Design review of a nanobody against a bacterial cupin

A glutamate lies among the aromatic and histidine side chains on the strands of this bacterial cupin, an acidic group in a site rich in rings.

Target: MKGGPSIKHLDDVPAEEMLRYEFADGRTASIWEKWIELSPRYFAFWNKWDPGAISSQHGHTGDHSNFILAGEIRCGDVVARAGTHIMLEWGDVFGPWEAGPEGCELYGFIAGEGQPFSGDTTAYEALLKARGARSVPLPMPKRLPPWILAKLGLPFTSSTTNWTAST

Starting nanobody: QVQLVESGGGLVQAGGSLRLSCAASGSTYIINIMGWYRQAPGKQRELVAAIFTSGSTRYGDFVKGRFTISRGNAKNTVYLQMNSLSVEDTAVYYCAADVAIIPTVVEQYWGQGTQVTVSS

In silico complex, binder last:
């Protein structure tokens, strides 16, 4: 039922740890996410990437915009600093991504259900090796909406299921 | 953790056919995309075929209608029917699966690979 606009301040949106990497030198880096709007029609989110956090090359089954709010995120020779807008249309792939030395904060929007799909993993695997990084299993994110649980084949009150966010 | 088990590789004469199978285990998740990649010695890994949960498919350009990917009746199972094989199709074929909980995070899993050798 449509009862007017949905209005939320980030301070009132809980953060979820979505990805965590461990490095050979013992440090860790995570990607944190606030789900501002998470629906079958669109997904609006905020991310904070710890310094050096990495994400694989991937795309989505919906148009996807990102706006860099602080710090920077890198893909090869491309450096996207604060003020940069990145647009990926349905089917585009981009990455691997790496947060800069001060991390990165961004706002993102994905149209539709936005199912992600992997691109080429060769450069991602090489980057992980070059950084001495590996992904770490995390428990299932909390507060998953019923439509996500149904899509995953899980009951609405399911217990935490262990999962790894990257190779 | 998702574990992928490939089967159906082997030695076949040029012009022949093989059917590769891949099943995912260890996951309670419905897997978004499953597919096949191949890598010949000294070459980069390349997409052979992928199938989405919608049933949509994608093929590498070299396939030229010779291969068909399909989903099996069992949850998270895919097949690759390979017809009209040539020596150039000789490679290790890998099953791959993309698992996503929410739209912003995808995890890709790989099988051990199965050798396909096409003799002239």
């Amino acid at each position: 039922m449509k009862g007017g606009p949905s209005i939320k301040h980030l301070d009132d949106v809980p953060a979820e740890e979505m990805l965590r990497y461990e490095f050979a030198d013992g440090r860790t880096a995570s990607i944190w996410e606030k789900w501002i709007e998470l629906s079958p029609r669109y997904f609006a989110f905020w991310n904070k990437w710890d310094p050096g956090a990495i994400s694989s090359q991937h795309g989505h089954t919906g148009d996807h915009s990102n706006f860099i709010l602080a710090g920077e995120i890198r893909c090869g020779d491309v450096v996207a600093r604060a003020g940069t807008h990145i647009m990926l249309e349905w089917g585009d792939v981009f990455g691997p991504w790496e947060a800069g030395p001060e991390g990165c904060e961004l706002y993102g929007f994905i149209a539709g259900e936005g199912q992600p799909f992997s691109g080429d993993t060769t450069a991602y695997e090489a980057l992980l090796k070059a950084r001495g990084a590996r992904s770490v299993p995390l428990p299932m994110p909390k507060r998953l909406p019923p439509w996500i649980l149904a899509k995953l084949g899980l009951p609405f009150t399911s217990s935490t299921t262990n999962w790894t966010a990257s190779t | 953790q998702v574990q992928l088990v490939e089967s159906g590789g082997g030695l076949v004469q040029a012009g022949g056919s093989l059917r590769l199978s891949c099943a995912a285990s260890g996951s309670t998740y419905i897997i978004n995309i499953m597919g096949w990649y191949r890598q010949a010695p000294g070459k980069q890994r390349e997409l052979v075929a992928a199938i989405f949960t919608s049933g949509s498919t994608r093929y590498g350009d070299f396939v030229k209608g010779r291969f068909t990917i399909s989903r099996g009746n069992a949850k998270n199972t895919v097949y690759l029917q390979m017809n009209s094989l040539s020596v150039e199709d000789t490679a290790v074929y890998y099953c791959a699966a993309d698992v996503a909980i929410i739209p912003t995070v995808v995890e890709q899993y790989w099988g051990q690979g199965t050798q396909v050798t096409v003799s002239s």

All structures and outcomes here are computed predictions, judged at the interface, and none is measured. Numbering is sequential along each chain and follows no antibody scheme.

The glutamate is target E33, and binder T104 in CDR3 starts out hydrogen-bonded to it. Each design is compared with its parent, the best design up to that point.

In the P103L+V105Y design, predicted recognition of the target is better. Binder V105 touches only target M18 and L19, whereas tyrosine also reaches target I31, S55 and H58 and hydrogen-bonds to N47 and W49. A ring with a polar tip seems to suit this mixed pocket. Binder L103 keeps proline's contact with target F43 and its backbone bond to H60. The pose shifts, and neither substitution can take sole credit. Both are carried forward.

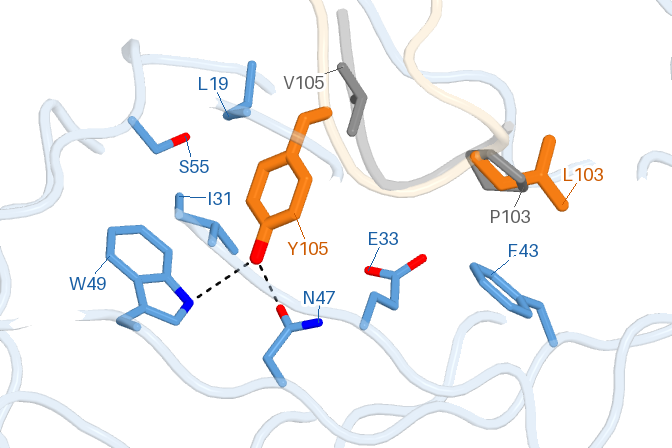
P103L+V105Y, with old side chains gray, new ones orange and target residues, including F43, N47 and W49, blue. Only one of the repeated predictions is pictured each time, with dashes for its possible hydrogen bonds; a bond that most other predictions lack is treated as absent in the text.

Introduce I33V+R58H+D98F+I101D and what you get is a steep decline in predicted binding. No reliable pose emerges. In the parent, binder D98 hydrogen-bonds to target S118, while binder I33 and I101 lie against target F117 and M18 respectively. Removing the polar group at 98 or placing a charge beside methionine could each be costly.

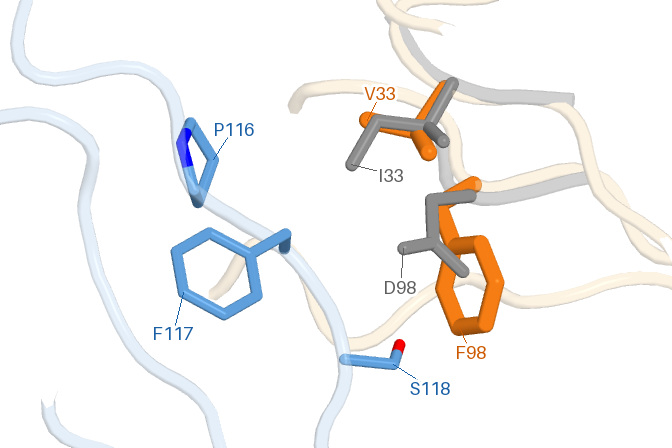
D98F and I33V laid onto the parent's pose, near target P116, F117 and S118.

The short version for I101V+Y105T: much worse binding is expected. The binder again cannot be placed with confidence. Both side chains shrink, and threonine is presumably too short to make tyrosine's bonds to target N47 and W49.

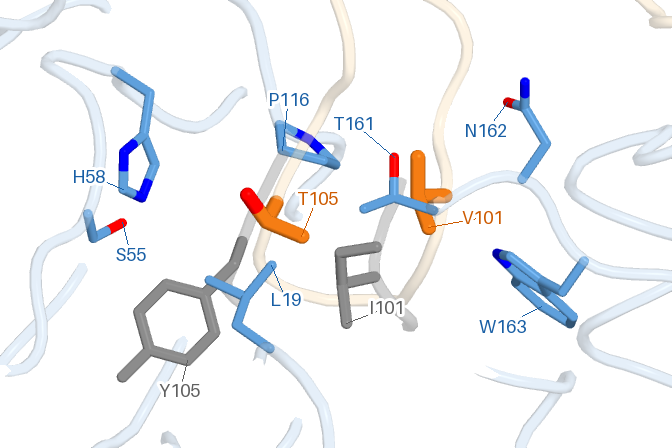
I101V+Y105T with target L19, S55, H58 and P116.

With I30P+S56R, the binder's modelled hold on the target tightens. Binder P30 keeps isoleucine's contacts with target L152 and L154 and trades L149 for M140, while neighbouring binder Y29 gains target P139 and P141. Proline may steady CDR1 against this nonpolar stretch. Binder R56 only grazes target W90, where serine has no lasting contact. Both substitutions join the parent.

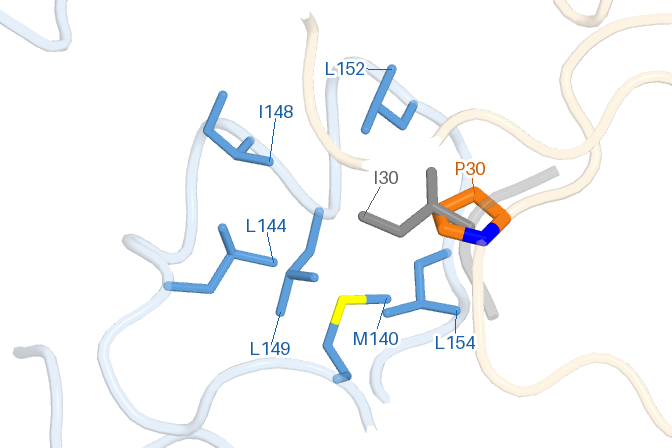
I30P with target M140, L149, L152 and L154.

If N32T+R58F+I102L+L103F is tested, it is predicted to come out far ahead of the parent. Binder F103 adds target L38 to leucine's contacts with F43, I148, K151 and L152, plausibly filling this largely hydrophobic space better. Binder T32 gives up asparagine's bond to the target P116 backbone, but bonds through its own backbone to target Q115 and touches L152. Binder L102 stays on target M18, W35 and L144, and binder F58 just brushes target W90. The gain belongs to the whole set, which is kept.

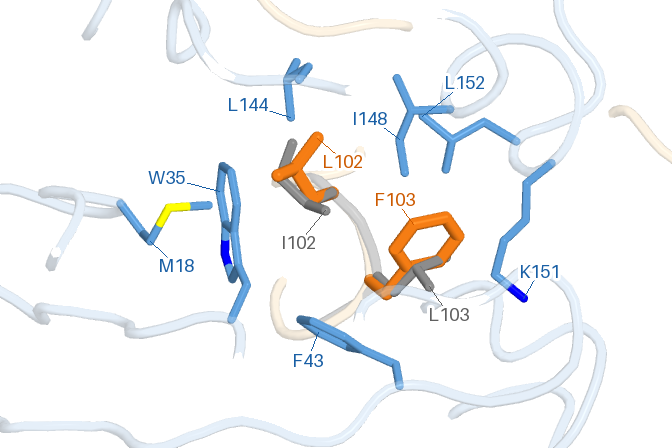
L103F and I102L with target M18, W35, F43, I148 and L152.

In the T104Q+E107T design, predicted recognition is much poorer. Binder Q104 retains threonine's bonds and adds one to target N47, while binder T107 loses glutamate's contact with target L19. The local contacts hardly explain so large a drop, though CDR1 also loses some of its own.

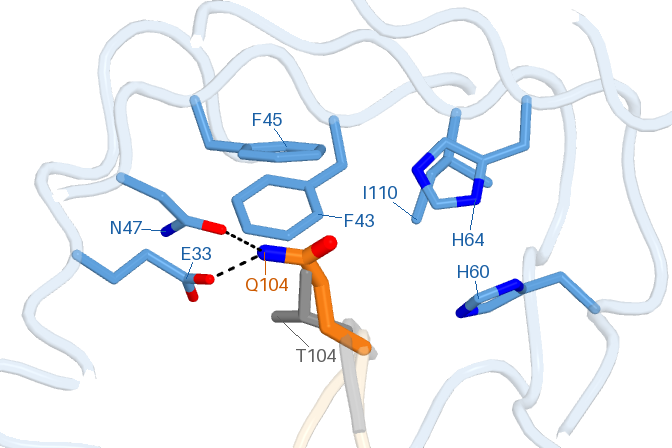
T104Q with target E33, F43, F45 and N47.

Introduce F103W+V106Q and the prediction is a sharp decline in binding. Binder W103 keeps target L38 and F43 but leaves the helix residues I148, K151 and L152 for I110, E113 and G114. Binder Q106 bonds to the target M18 backbone, abandoning valine's seat on target H58 and P116 through S118. Either loss of packing could outweigh the new contacts.

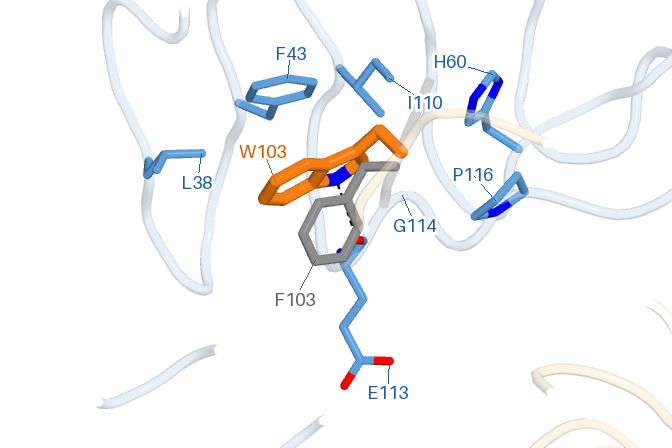
F103W with target L38, F43, I110, E113 and G114.

The short version for I101Y+L102G: predicted binding is far worse. Binder Y101 meets target M18 and L19 just as isoleucine does. Glycine at binder 102 has no side chain to replace leucine against target M18, W35 and L144, making it the likelier cause.

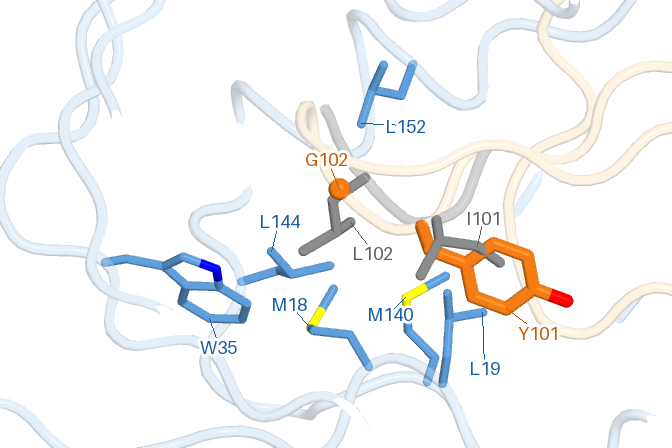
I101Y+L102G with target M18, L19, W35 and L144.

With Y29W+V106I, the computed hold loosens. Binder I106 reproduces valine's contacts, and binder W29 exchanges target P139 for M18 and L144. Elsewhere, binder T32 and T53 lose hydrogen bonds to target Q115 and L152 respectively, suggesting that the added bulk unsettles the surrounding fit.

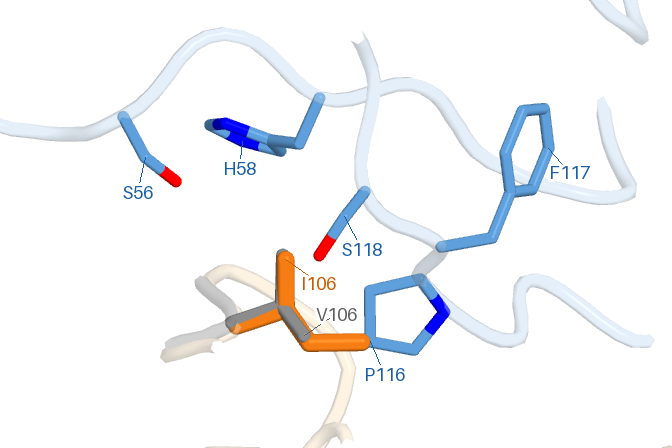
V106I with target S56, H58, P116, F117 and S118.

If I31Y+Y105V is tested, it is expected to fall far behind the parent. Binder I31 only skims target L154 and F156, and tyrosine settles on L154. Binder V105, however, touches only target P116, giving up tyrosine's pocket and its bonds to target N47 and W49. The pose shifts, plausibly because that anchor is gone.

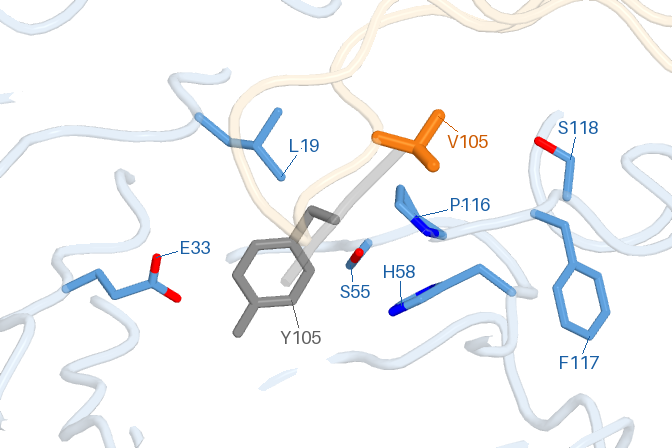
Y105V with target L19, S55, H58 and P116.

In the I31F+V106M design, predicted recognition is much poorer. Binder F31 finds no stable partner in place of isoleucine's faint contacts. Binder M106 keeps most of valine's contacts but loses target S118, and binder T32 and T53 lose their bonds to target Q115 and L152 respectively. The longer methionine may fit this spot poorly.

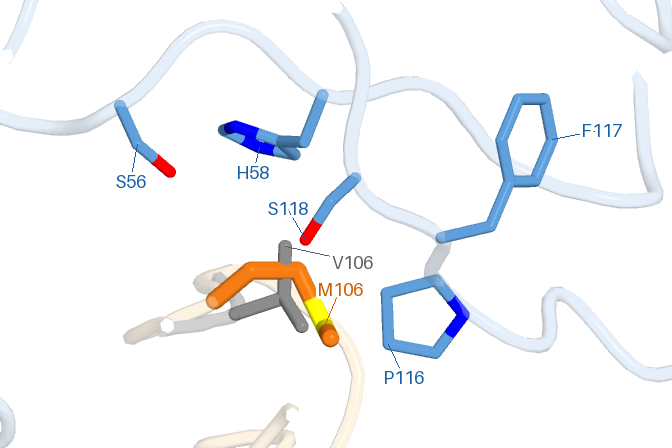
V106M with target S56, H58, P116, F117 and S118.

Introduce T104Q+Y105G and what you get is a large decline in expected binding. Binder G105 leaves the tyrosine pocket essentially empty. Binder Q104 bonds to target N47 but loses threonine's contacts with target E33 and F45, so it appears to offer little compensation.

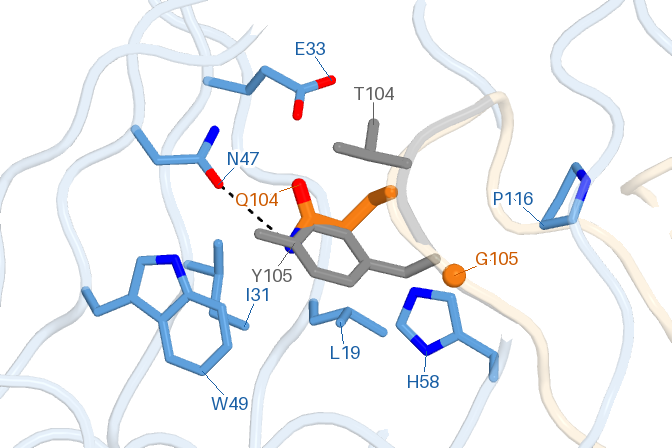
T104Q+Y105G with target E33, N47, W49 and H58.

The short version for Y29F+P30K+T53Y+T104Y: much worse binding is predicted. There is no dependable pose to interpret. In the parent, binder T53 and T104 hydrogen-bond to target Q115 and E33 respectively, and tyrosine may be too bulky to replace either.

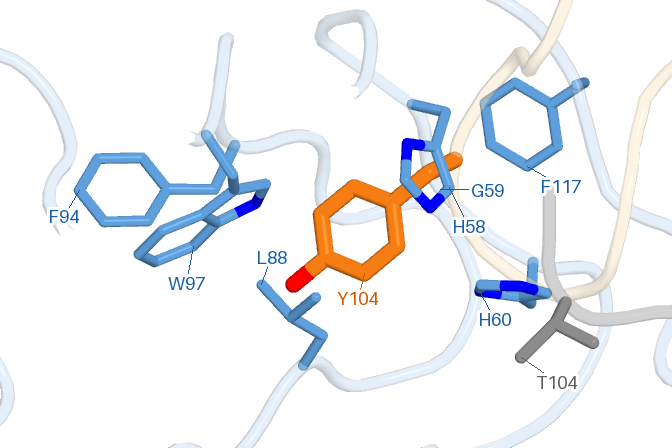
T104Y laid onto the parent's pose, near target H58, H60, F94 and W97.

With I51F+E107Y, the predicted hold slackens. Binder F51 reaches target W163, and binder Y107 keeps target L19 while adding S135. However, binder T28 and T53 lose their bonds to the target backbone at L138 and L152, which may cost more than the rings gain.

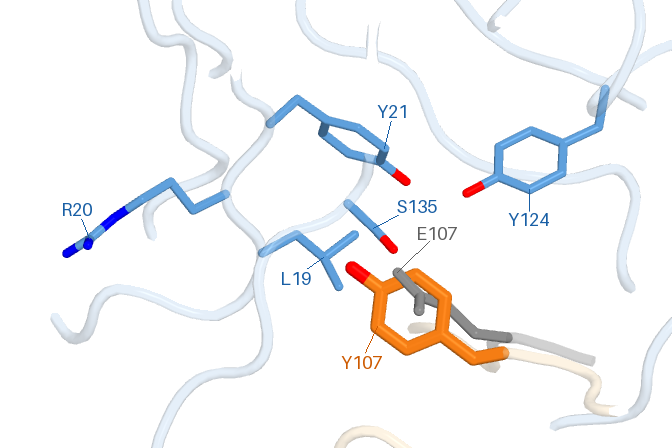
E107Y with target L19, Y21, Y124 and S135.

If Y29E+L102K is tested, it is expected to come out far behind the parent. Binder E29 loses tyrosine's packing along target P139, M140 and P141. Binder K102 bonds to the target P139 backbone but leaves target W35 and L144. Charged side chains seem a poor match for these nonpolar surfaces.

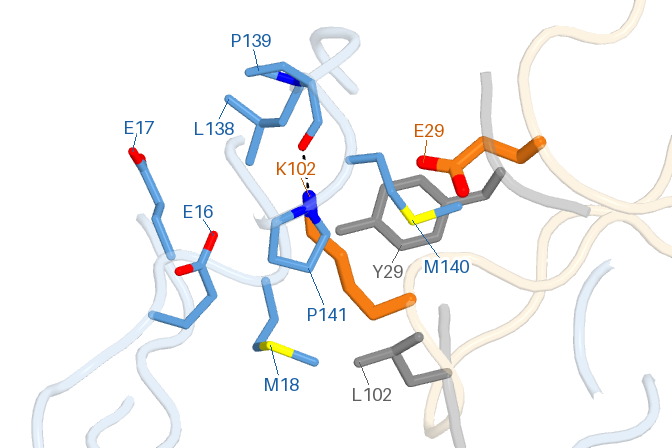
Y29E+L102K with target M18, P139, M140 and P141.

In the Y29N+D98N design, predicted recognition is far poorer. Binder N98 preserves aspartate's bonds to target S118. Binder N29 bonds to the backbone of target L138 and M140 but no longer covers P139 through P141, suggesting that such bonds cannot replace the ring's packing.

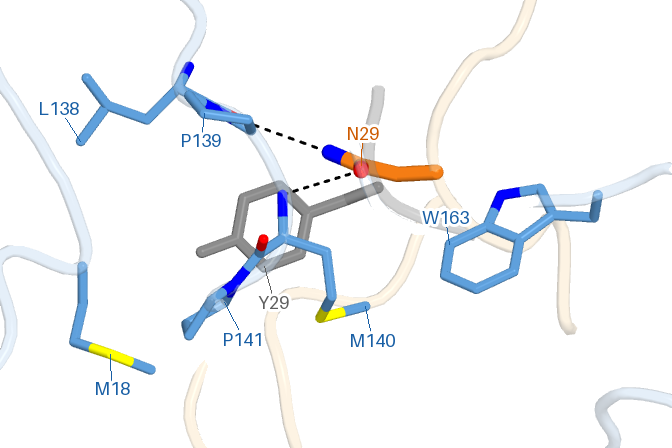
Y29N with target L138, P139, M140 and P141.

The best design overall is I30P+N32T+S56R+R58F+I102L+P103F+V105Y. It is predicted to bind far better than the start, with a confidently modelled interface.

Final nanobody: QVQLVESGGGLVQAGGSLRLSCAASGSTYPITIMGWYRQAPGKQRELVAAIFTSGRTFYGDFVKGRFTISRGNAKNTVYLQMNSLSVEDTAVYYCAADVAILFTYVEQYWGQGTQVTVSS

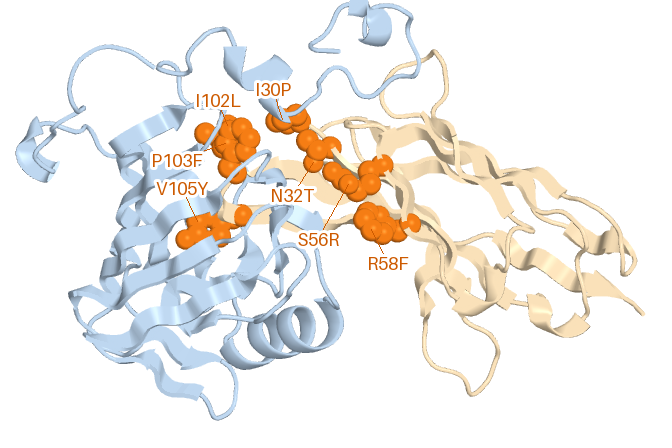
The final complex, with the target pale blue, the binder pale orange and the substituted side chains as orange spheres.

The predictions favor an interface built on binder positions 102 through 106. They prefer leucine at 102 against target M18, W35 and L144, and phenylalanine at 103 between target F43 and the helix bearing L152. They also favor a compact threonine at 104 bonded to target E33, tyrosine at 105 reaching target N47 and W49, and valine at 106 on target H58 and P116.

Around that core, they favor binder Y29 and P30 near target M140, and hydrogen bonds from binder T32 and T53 to target Q115 and from binder D98 to target S118. They disfavor small residues at binder 105, charge at 29 or 102, glycine at 102, tryptophan at 103, and larger side chains at 104 or 106. Extra hydrogen bonds do not rescue the poorer designs here that give up packing. Every design changes several positions together, so each of these single-position preferences is an inference.